Antibody Fv substitutions against the EryA2 carrier domain

The target is the carrier domain of erythronolide synthase EryA2 from Saccharopolyspora erythraea.

Target sequence: ENLLELVANAVAEVLGHESAAEINVRRAFSELGLDSLNAMALRKRLSASTGLRLPASLVFDHPTVTALAQHLRARL

Starting Fv, numbered sequentially along each chain: VH: QVQLVQSGAEVKKPGASVKVSCKGSGYTFTDDPVHWVRQAPGQRLEWIGEIDPFFDLTRYNQKFKGRVTLTVDISASTAYMELSSLRSEDTAVYYCARDNKGIEVVDIWGQGTLVTVSS VL: DVVMTQSPLSLPVTPGEPASISCRSSQSLHVNPDYNALNWYLQKPGQSPQLLIYGASNRYSGVPDRFSGSGSGTDFTLKISRVEAEDVGVYYCMQDYMYPETFGQGTKVEIK

Computed backbone of the complex, before any changes:
Amino acid sequence: ENLLELVANAVAEVLGHESAAEINVRRAFSELGLDSLNAMALRKRLSASTGLRLPASLVFDHPTVTALAQHLRARL
Amino acid sequence: QVQLVQSGAEVKKPGASVKVSCKGSGYTFTDDPVHWVRQAPGQRLEWIGEIDPFFDLTRYNQKFKGRVTLTVDISASTAYMELSSLRSEDTAVYYCARDNKGIEVVDIWGQGTLVTVSS
Amino acid sequence: DVVMTQSPLSLPVTPGEPASISCRSSQSLHVNPDYNALNWYLQKPGQSPQLLIYGASNRYSGVPDRFSGSGSGTDFTLKISRVEAEDVGVYYCMQDYMYPETFGQGTKVEIK
């Protein structure tokens, strides 16, 4: 929903895609080409959007857009 | 040993600005964000904001947004906090503190800088 | 903002006796099954704060084992099993769950 779209948009921006429609929300971030630097950038973007202090392990603990969105929903 | 050393006490008039420095040593400066926290006399600690030196990204407490600017000089391993439009209620001890990336919590604090705002 | 409420605000103690400080947050600080974003600091007279406990229950390096933290969700406790004279000062809980990070009012521990 809103958080799924928020996470997908953030991933698309970090990876340089034009839209979130290019993001498979059930595919692992590693398979989408997310490296460690981009993972840190994603965490910082999501922290800014949610107001949550997010741990460095975020994308390893929640390795898909769907899993990460569900985690953020639970924290908010 | 990890250490944060702050600039000396300041006395300012209302409406002025103050810039406090915080030099880090004994660790890799860009690894760890720097937080700023103040304590007015007899009051609880109040978070001002943080700056991540690697990304040069800042986050401010909305209470201070518009009046506070956080910056870093990586080559000098030094963080700065500038507070403008000073008021008497800004009189406080201002601390910098590092956010230890290993445990992801603020662990080491500077010695504090007293800023006194009086007419 | 997450409101942090400590009790008691003043805690006179006799050396050698245990002490217990409570901290309650206005919302859950639960990040994942094994981590709550709640930290404890001690500010000794005339000094800057020093970290004692992070993540509700993890003792920071160099902190004596008479200090322990417990709790989860919204209710947290710092215990000192046997208070020593060097333990006097103001104890603060702090949440780093979400921004702005916020502190409790402080609990002043002093020798009676």

All structures and changes in binding here are computed predictions, not measurements.

1. Relative to the starting design, which is the first template, light-chain V31R/Y97V is predicted to bind far worse. In the template, both residues rest against target R75. Y97 also contacts target L52 and makes backbone hydrogen bonds with R53 and R75. The mutant cannot be placed reliably on the target, so its contacts are unknown, and neither substitution can be blamed alone.

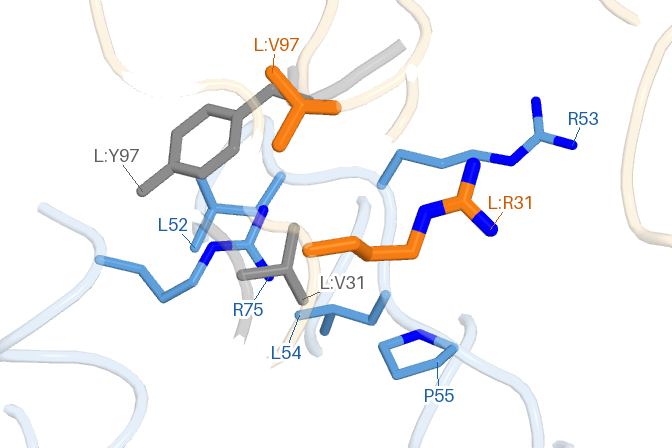
Light-chain V31R/Y97V beside target L52, R53 and R75, with old side chains gray, new ones orange and target residues blue. The close-ups each come from a single predicted structure, whose polar contacts are dashed; the text goes by what most predictions agree on, which may be fewer bonds.

2. With heavy-chain E104D, the Fv is expected to grip the target more loosely than the template does. The shorter CDR-H3 acid keeps the hydrogen bonds to target R53 and A56 and the packing against P55, while heavy-chain H35 and E50 gain polar contacts with R53. These contacts do not explain the loss.

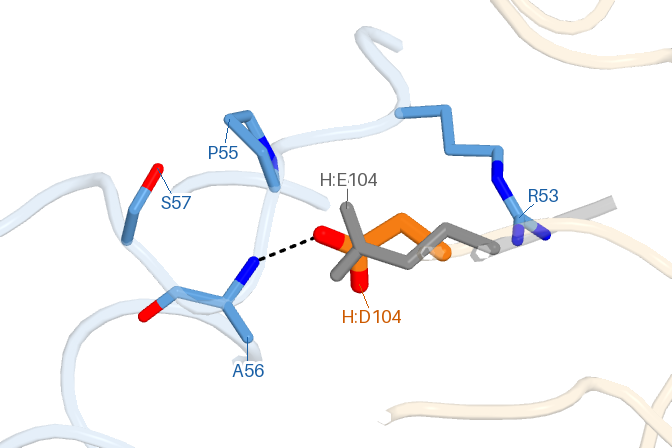
Heavy-chain E104D with target R53, P55, A56 and S57.

3. The heavy-chain L57D/E104D mutant is modelled as a better binder than the template. In CDR-H2, L57 only lies against target K44, whereas D57 forms a salt bridge with it. D104 keeps the contacts of E104. Since E104D alone is unfavorable, the gain points to L57D, probably through charge pairing. Both substitutions enter the template.

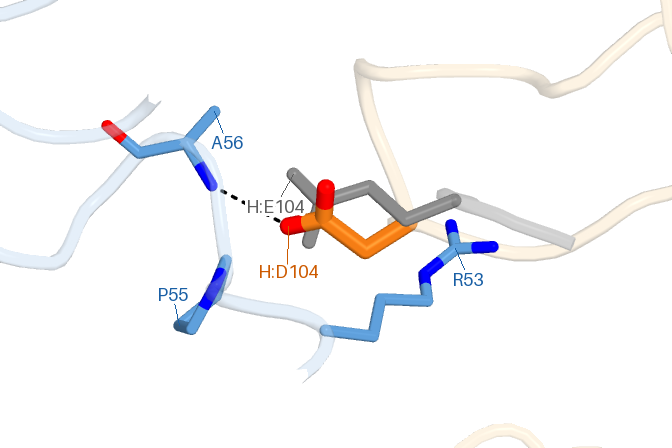
Heavy-chain E104D with target R53, P55 and A56.

4. Compared with the template, light-chain Y99S is predicted to bind far worse. Y99 in CDR-L3 sits against target L52 and R53 and shares a main-chain hydrogen bond with G51. No dependable bound arrangement emerges for the serine mutant, which suggests that the ring helps seat this loop.

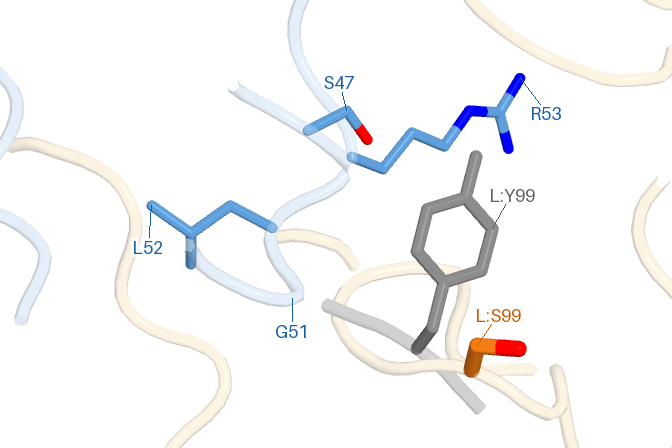
Light-chain Y99S with target S47, G51, L52 and R53.

5. Once light-chain E101L is made, the Fv is expected to hold the target more tightly than the template does. This CDR-L3 glutamate forms a salt bridge with target R53, which the leucine only grazes, so the contacts do not account for the gain. One possibility is that E101 is a surplus charge, since heavy-chain D99 already pairs with that arginine. E101L joins the template.

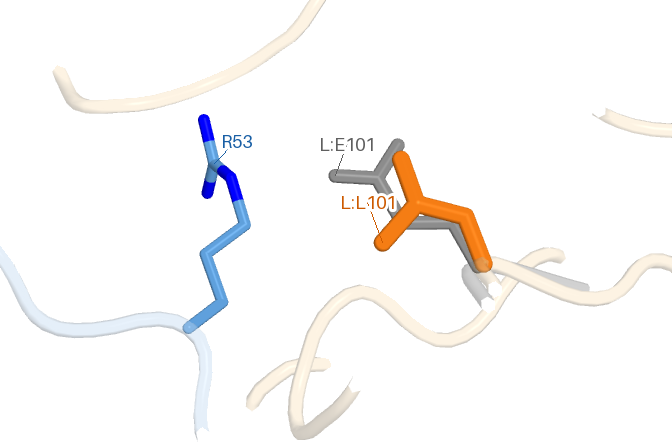
Light-chain E101L beside target R53.

6. The light-chain V31Q/N32L mutant is a worse predicted binder than the template. In CDR-L1, Q31 keeps the packing against target R75 and adds a hydrogen bond, while L32, like the asparagine, only skims the target around H71. Elsewhere, heavy-chain R59 and D104 lose hydrogen bonds to target S47 and R53, respectively, and heavy-chain F55 leaves target L37. These losses may outweigh the local gain.

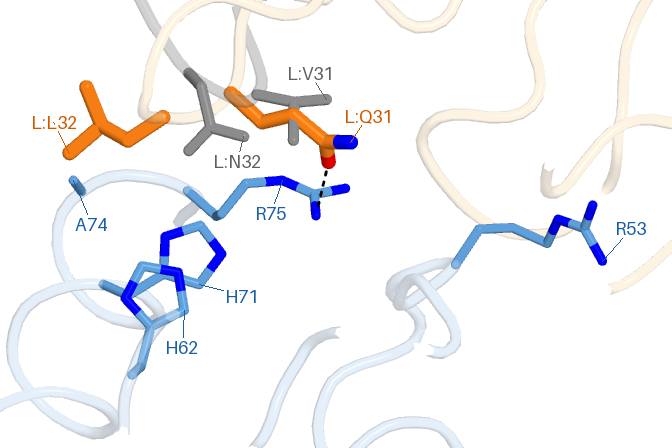
Light-chain V31Q/N32L with target H62, H71, A74 and R75.

7. Relative to the template, heavy-chain F55D is predicted to bind slightly better. This CDR-H2 position trades ring packing against target L37, M40 and K44 for a salt bridge with K44, and heavy-chain D57 loses its own bridge to that lysine. The charge pair thus moves between positions, which may be why the gain is small. F55D is carried forward.

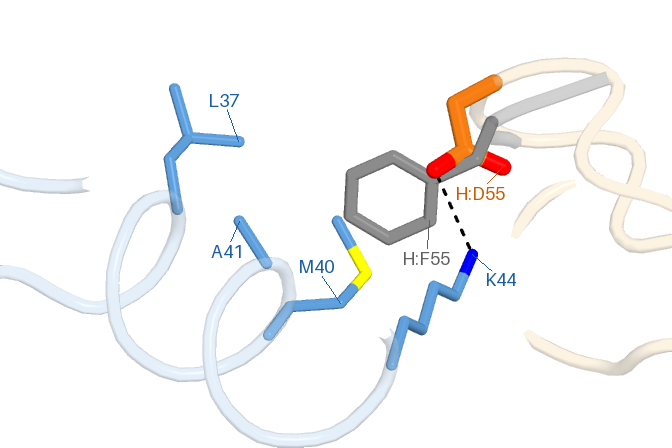
Heavy-chain F55D with target L37, M40, A41 and K44.

8. With heavy-chain K101L/light-chain Y97V, the modelled grip is looser than the template's. K101L removes a positive charge near target R43 and R53, which in principle should ease repulsion. V97 keeps its own backbone hydrogen bonds, but lacks the tyrosine's packing against target L52 and R75 and its bond to the R75 backbone. The missing tyrosine is a plausible cause, though neither substitution is tested alone.

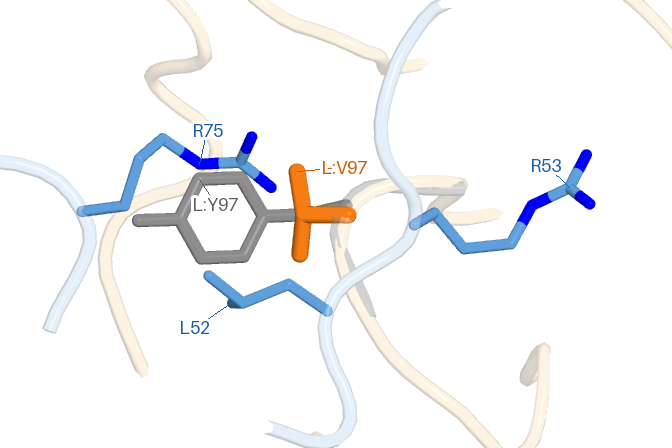
Light-chain Y97V with target L52, R53 and R75.

9. The heavy-chain D104M mutant is computed to be a worse binder than the template. Methionine still contacts target R53 and P55, but the hydrogen bond to the A56 backbone disappears. A carboxylate accepts such bonds much more readily than a thioether, which may be why an acid suits this site.

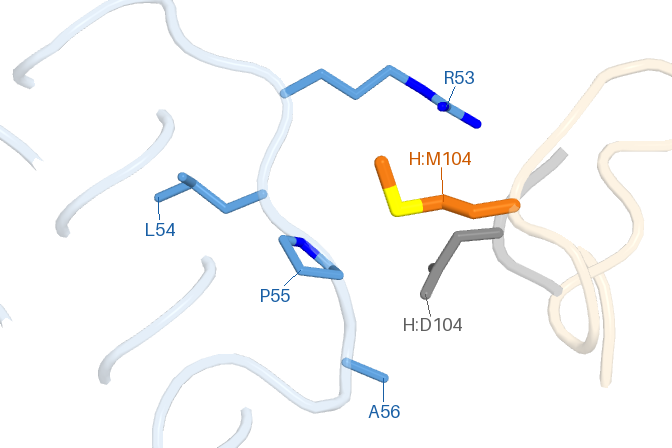
Heavy-chain D104M with target R53, L54, P55 and A56.

10. Against the template, heavy-chain R59Q is predicted to bind slightly worse. R59 in CDR-H2 hydrogen-bonds to both the backbone and the side chain of target S47. Glutamine merely brushes target A48 and seems too short to keep those bonds.

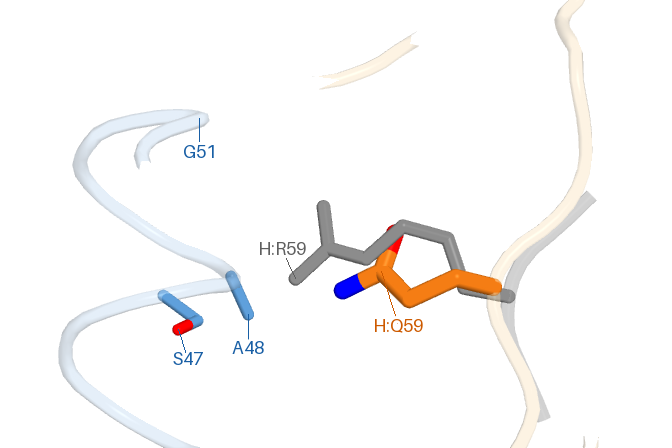
Heavy-chain R59Q with target S47, A48 and G51.

11. Once heavy-chain D55M/D104W is made, the Fv is expected to grip far more loosely than the template does. M55 lies against target M40 instead of pairing with K44, and heavy-chain D52 also loses its bridge to that lysine, although heavy-chain D57 regains one. W104 spreads over target R53, L54 and P55 without the hydrogen bond to A56. Nonpolar packing appears to be a poor replacement for these polar contacts, but the cost cannot be divided between the substitutions.

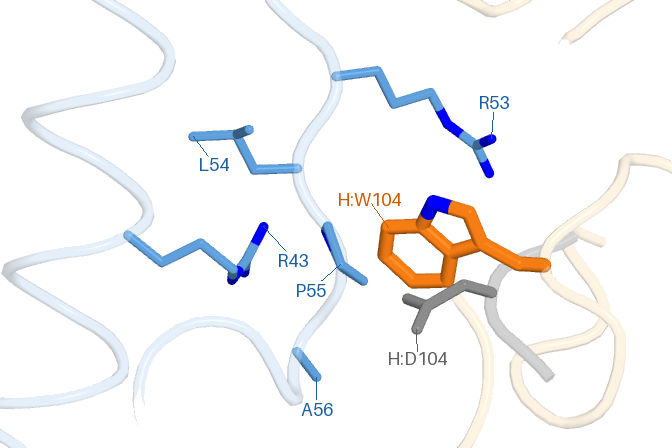
Heavy-chain D104W with target R43, R53, L54, P55 and A56.

12. The heavy-chain D57Q/light-chain Y99K mutant is modelled as a far worse binder than the template. Q57 rests against target K44, as D57 does. K99 keeps the main-chain bond to target G51, but loses contact with L52 and brings a positive charge beside R53. Heavy-chain R59 also loses its bond to the target S47 backbone. Together with mutant 4, this suggests a need for the tyrosine ring, although D57Q may contribute.

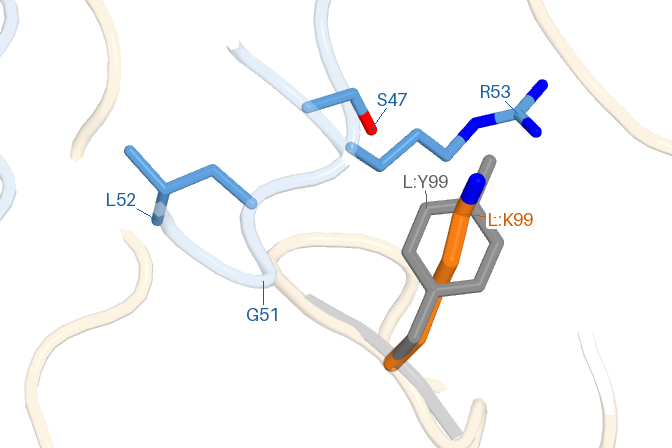
Light-chain Y99K with target S47, G51, L52 and R53.

13. Relative to the template, heavy-chain V105R is predicted to bind about the same. Valine and arginine both make only glancing contact with target R53, so this CDR-H3 position is probably too peripheral for the new charge to matter. The template keeps V105.

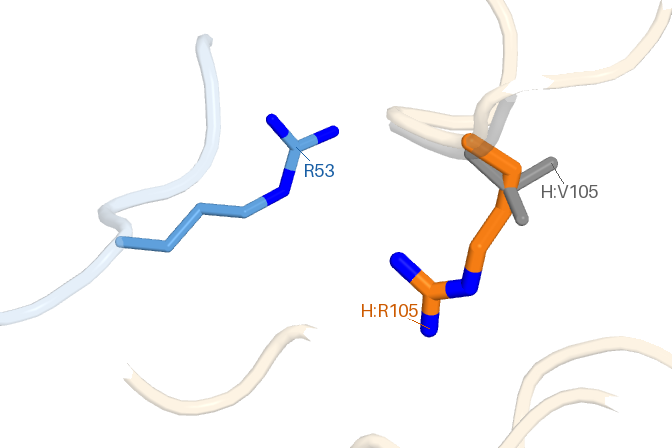
Heavy-chain V105R beside target R53.

14. With light-chain M98W, the Fv is expected to hold the target about as tightly as the template does. Tryptophan preserves this CDR-L3 residue's packing against target G51 and L52 and extends to L76. The extra surface brings no evident benefit, and M98 stays.

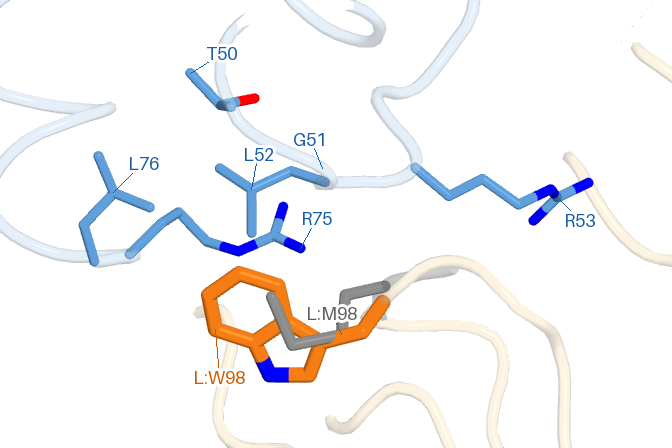
Light-chain M98W with target G51, L52, R75 and L76.

15. The light-chain M98R mutant is computed to be about as good a binder as the template. Arginine loses the contact with target G51 but still lies along L52, so several long side chains appear able to serve here. The template is unchanged.

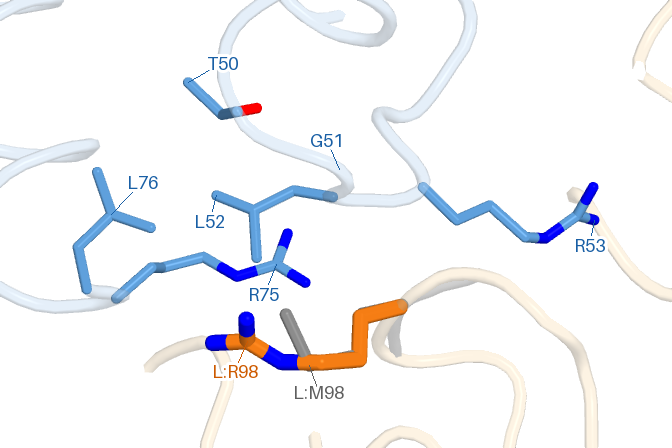
Light-chain M98R with target G51, L52, R75 and L76.

16. Compared with the template, heavy-chain R59E/D99Q is predicted to bind worse. E59 gives up the hydrogen bonds to target S47 and finds no stable partner. In CDR-H3, Q99 reduces the salt bridge with target R53 to a hydrogen bond. Either loss could matter, and new bonds to that arginine from other Fv residues apparently do not compensate.

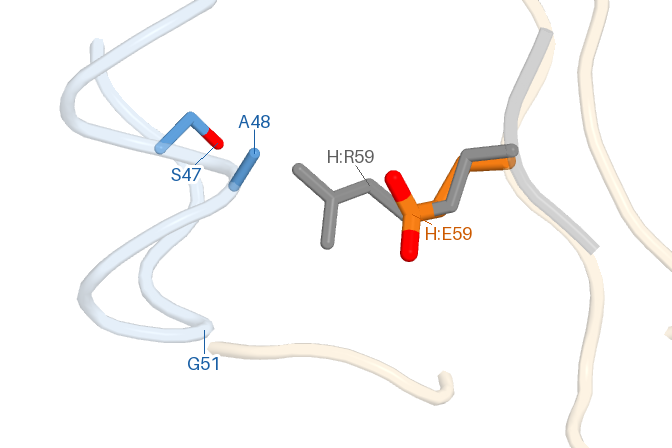
Heavy-chain R59E with target S47, A48 and G51.

17. Once heavy-chain D99E/D104V is made, the expected grip is looser than the template's. E99 preserves the salt bridge with target R53. V104 hardly reaches that arginine and loses both the packing against target P55 and the bond to A56. This makes D104V the likelier cause, in line with mutant 9, though it is not tested alone.

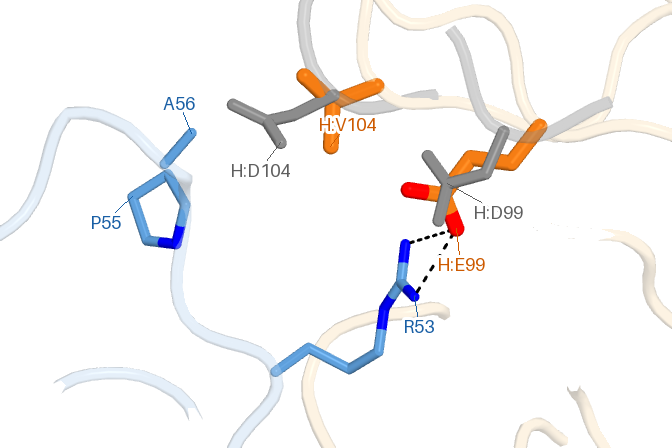
Heavy-chain D99E/D104V with target R53, P55 and A56.

The best design overall is mutant 7, which carries heavy-chain F55D/L57D/E104D and light-chain E101L. It is predicted to bind far better than the starting design, and its interface is modelled with confidence.

Final Fv: VH: QVQLVQSGAEVKKPGASVKVSCKGSGYTFTDDPVHWVRQAPGQRLEWIGEIDPFDDDTRYNQKFKGRVTLTVDISASTAYMELSSLRSEDTAVYYCARDNKGIDVVDIWGQGTLVTVSS VL: DVVMTQSPLSLPVTPGEPASISCRSSQSLHVNPDYNALNWYLQKPGQSPQLLIYGASNRYSGVPDRFSGSGSGTDFTLKISRVEAEDVGVYYCMQDYMYPLTFGQGTKVEIK

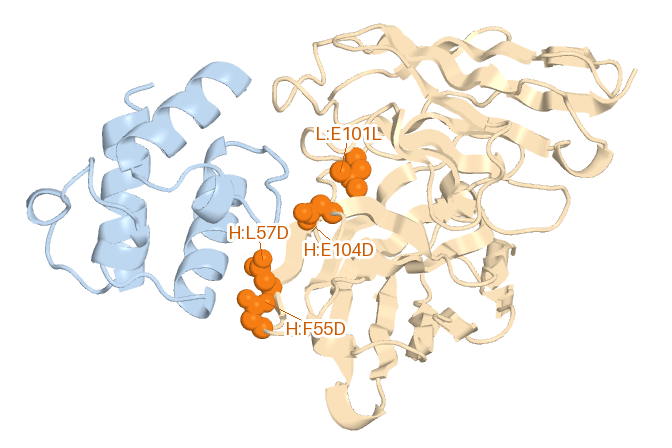
The whole final complex, with the target pale blue, the Fv pale orange and the side chains that differ from the start as orange spheres.

Along the target helix, the predictions favor an acidic CDR-H2 around target K44. Heavy-chain D52 and D55 form salt bridges with it, and D57 rests alongside. Heavy-chain F54 covers target L37 and M40, and heavy-chain R59, which bonds to target S47, is slightly preferred over glutamine.

Along the target loop from G51 to A56, they favor keeping light-chain Y99 and probably Y97, which combine backbone hydrogen bonds with aromatic packing against target L52. They also favor keeping acids at heavy-chain 99, facing target R53, and heavy-chain 104, facing the target A56 backbone, although aspartate at 104 shows no advantage of its own over glutamate. More acid around that arginine is not always better, since leucine is preferred to glutamate at light-chain 101.

Light-chain 98 and heavy-chain 105 tolerate the replacements tried, without predicted gain. The predictions argue against small or positively charged replacements for the CDR-L3 tyrosines, nonpolar side chains at heavy-chain 104, and the combinations light-chain V31Q/N32L and heavy-chain R59E/D99Q.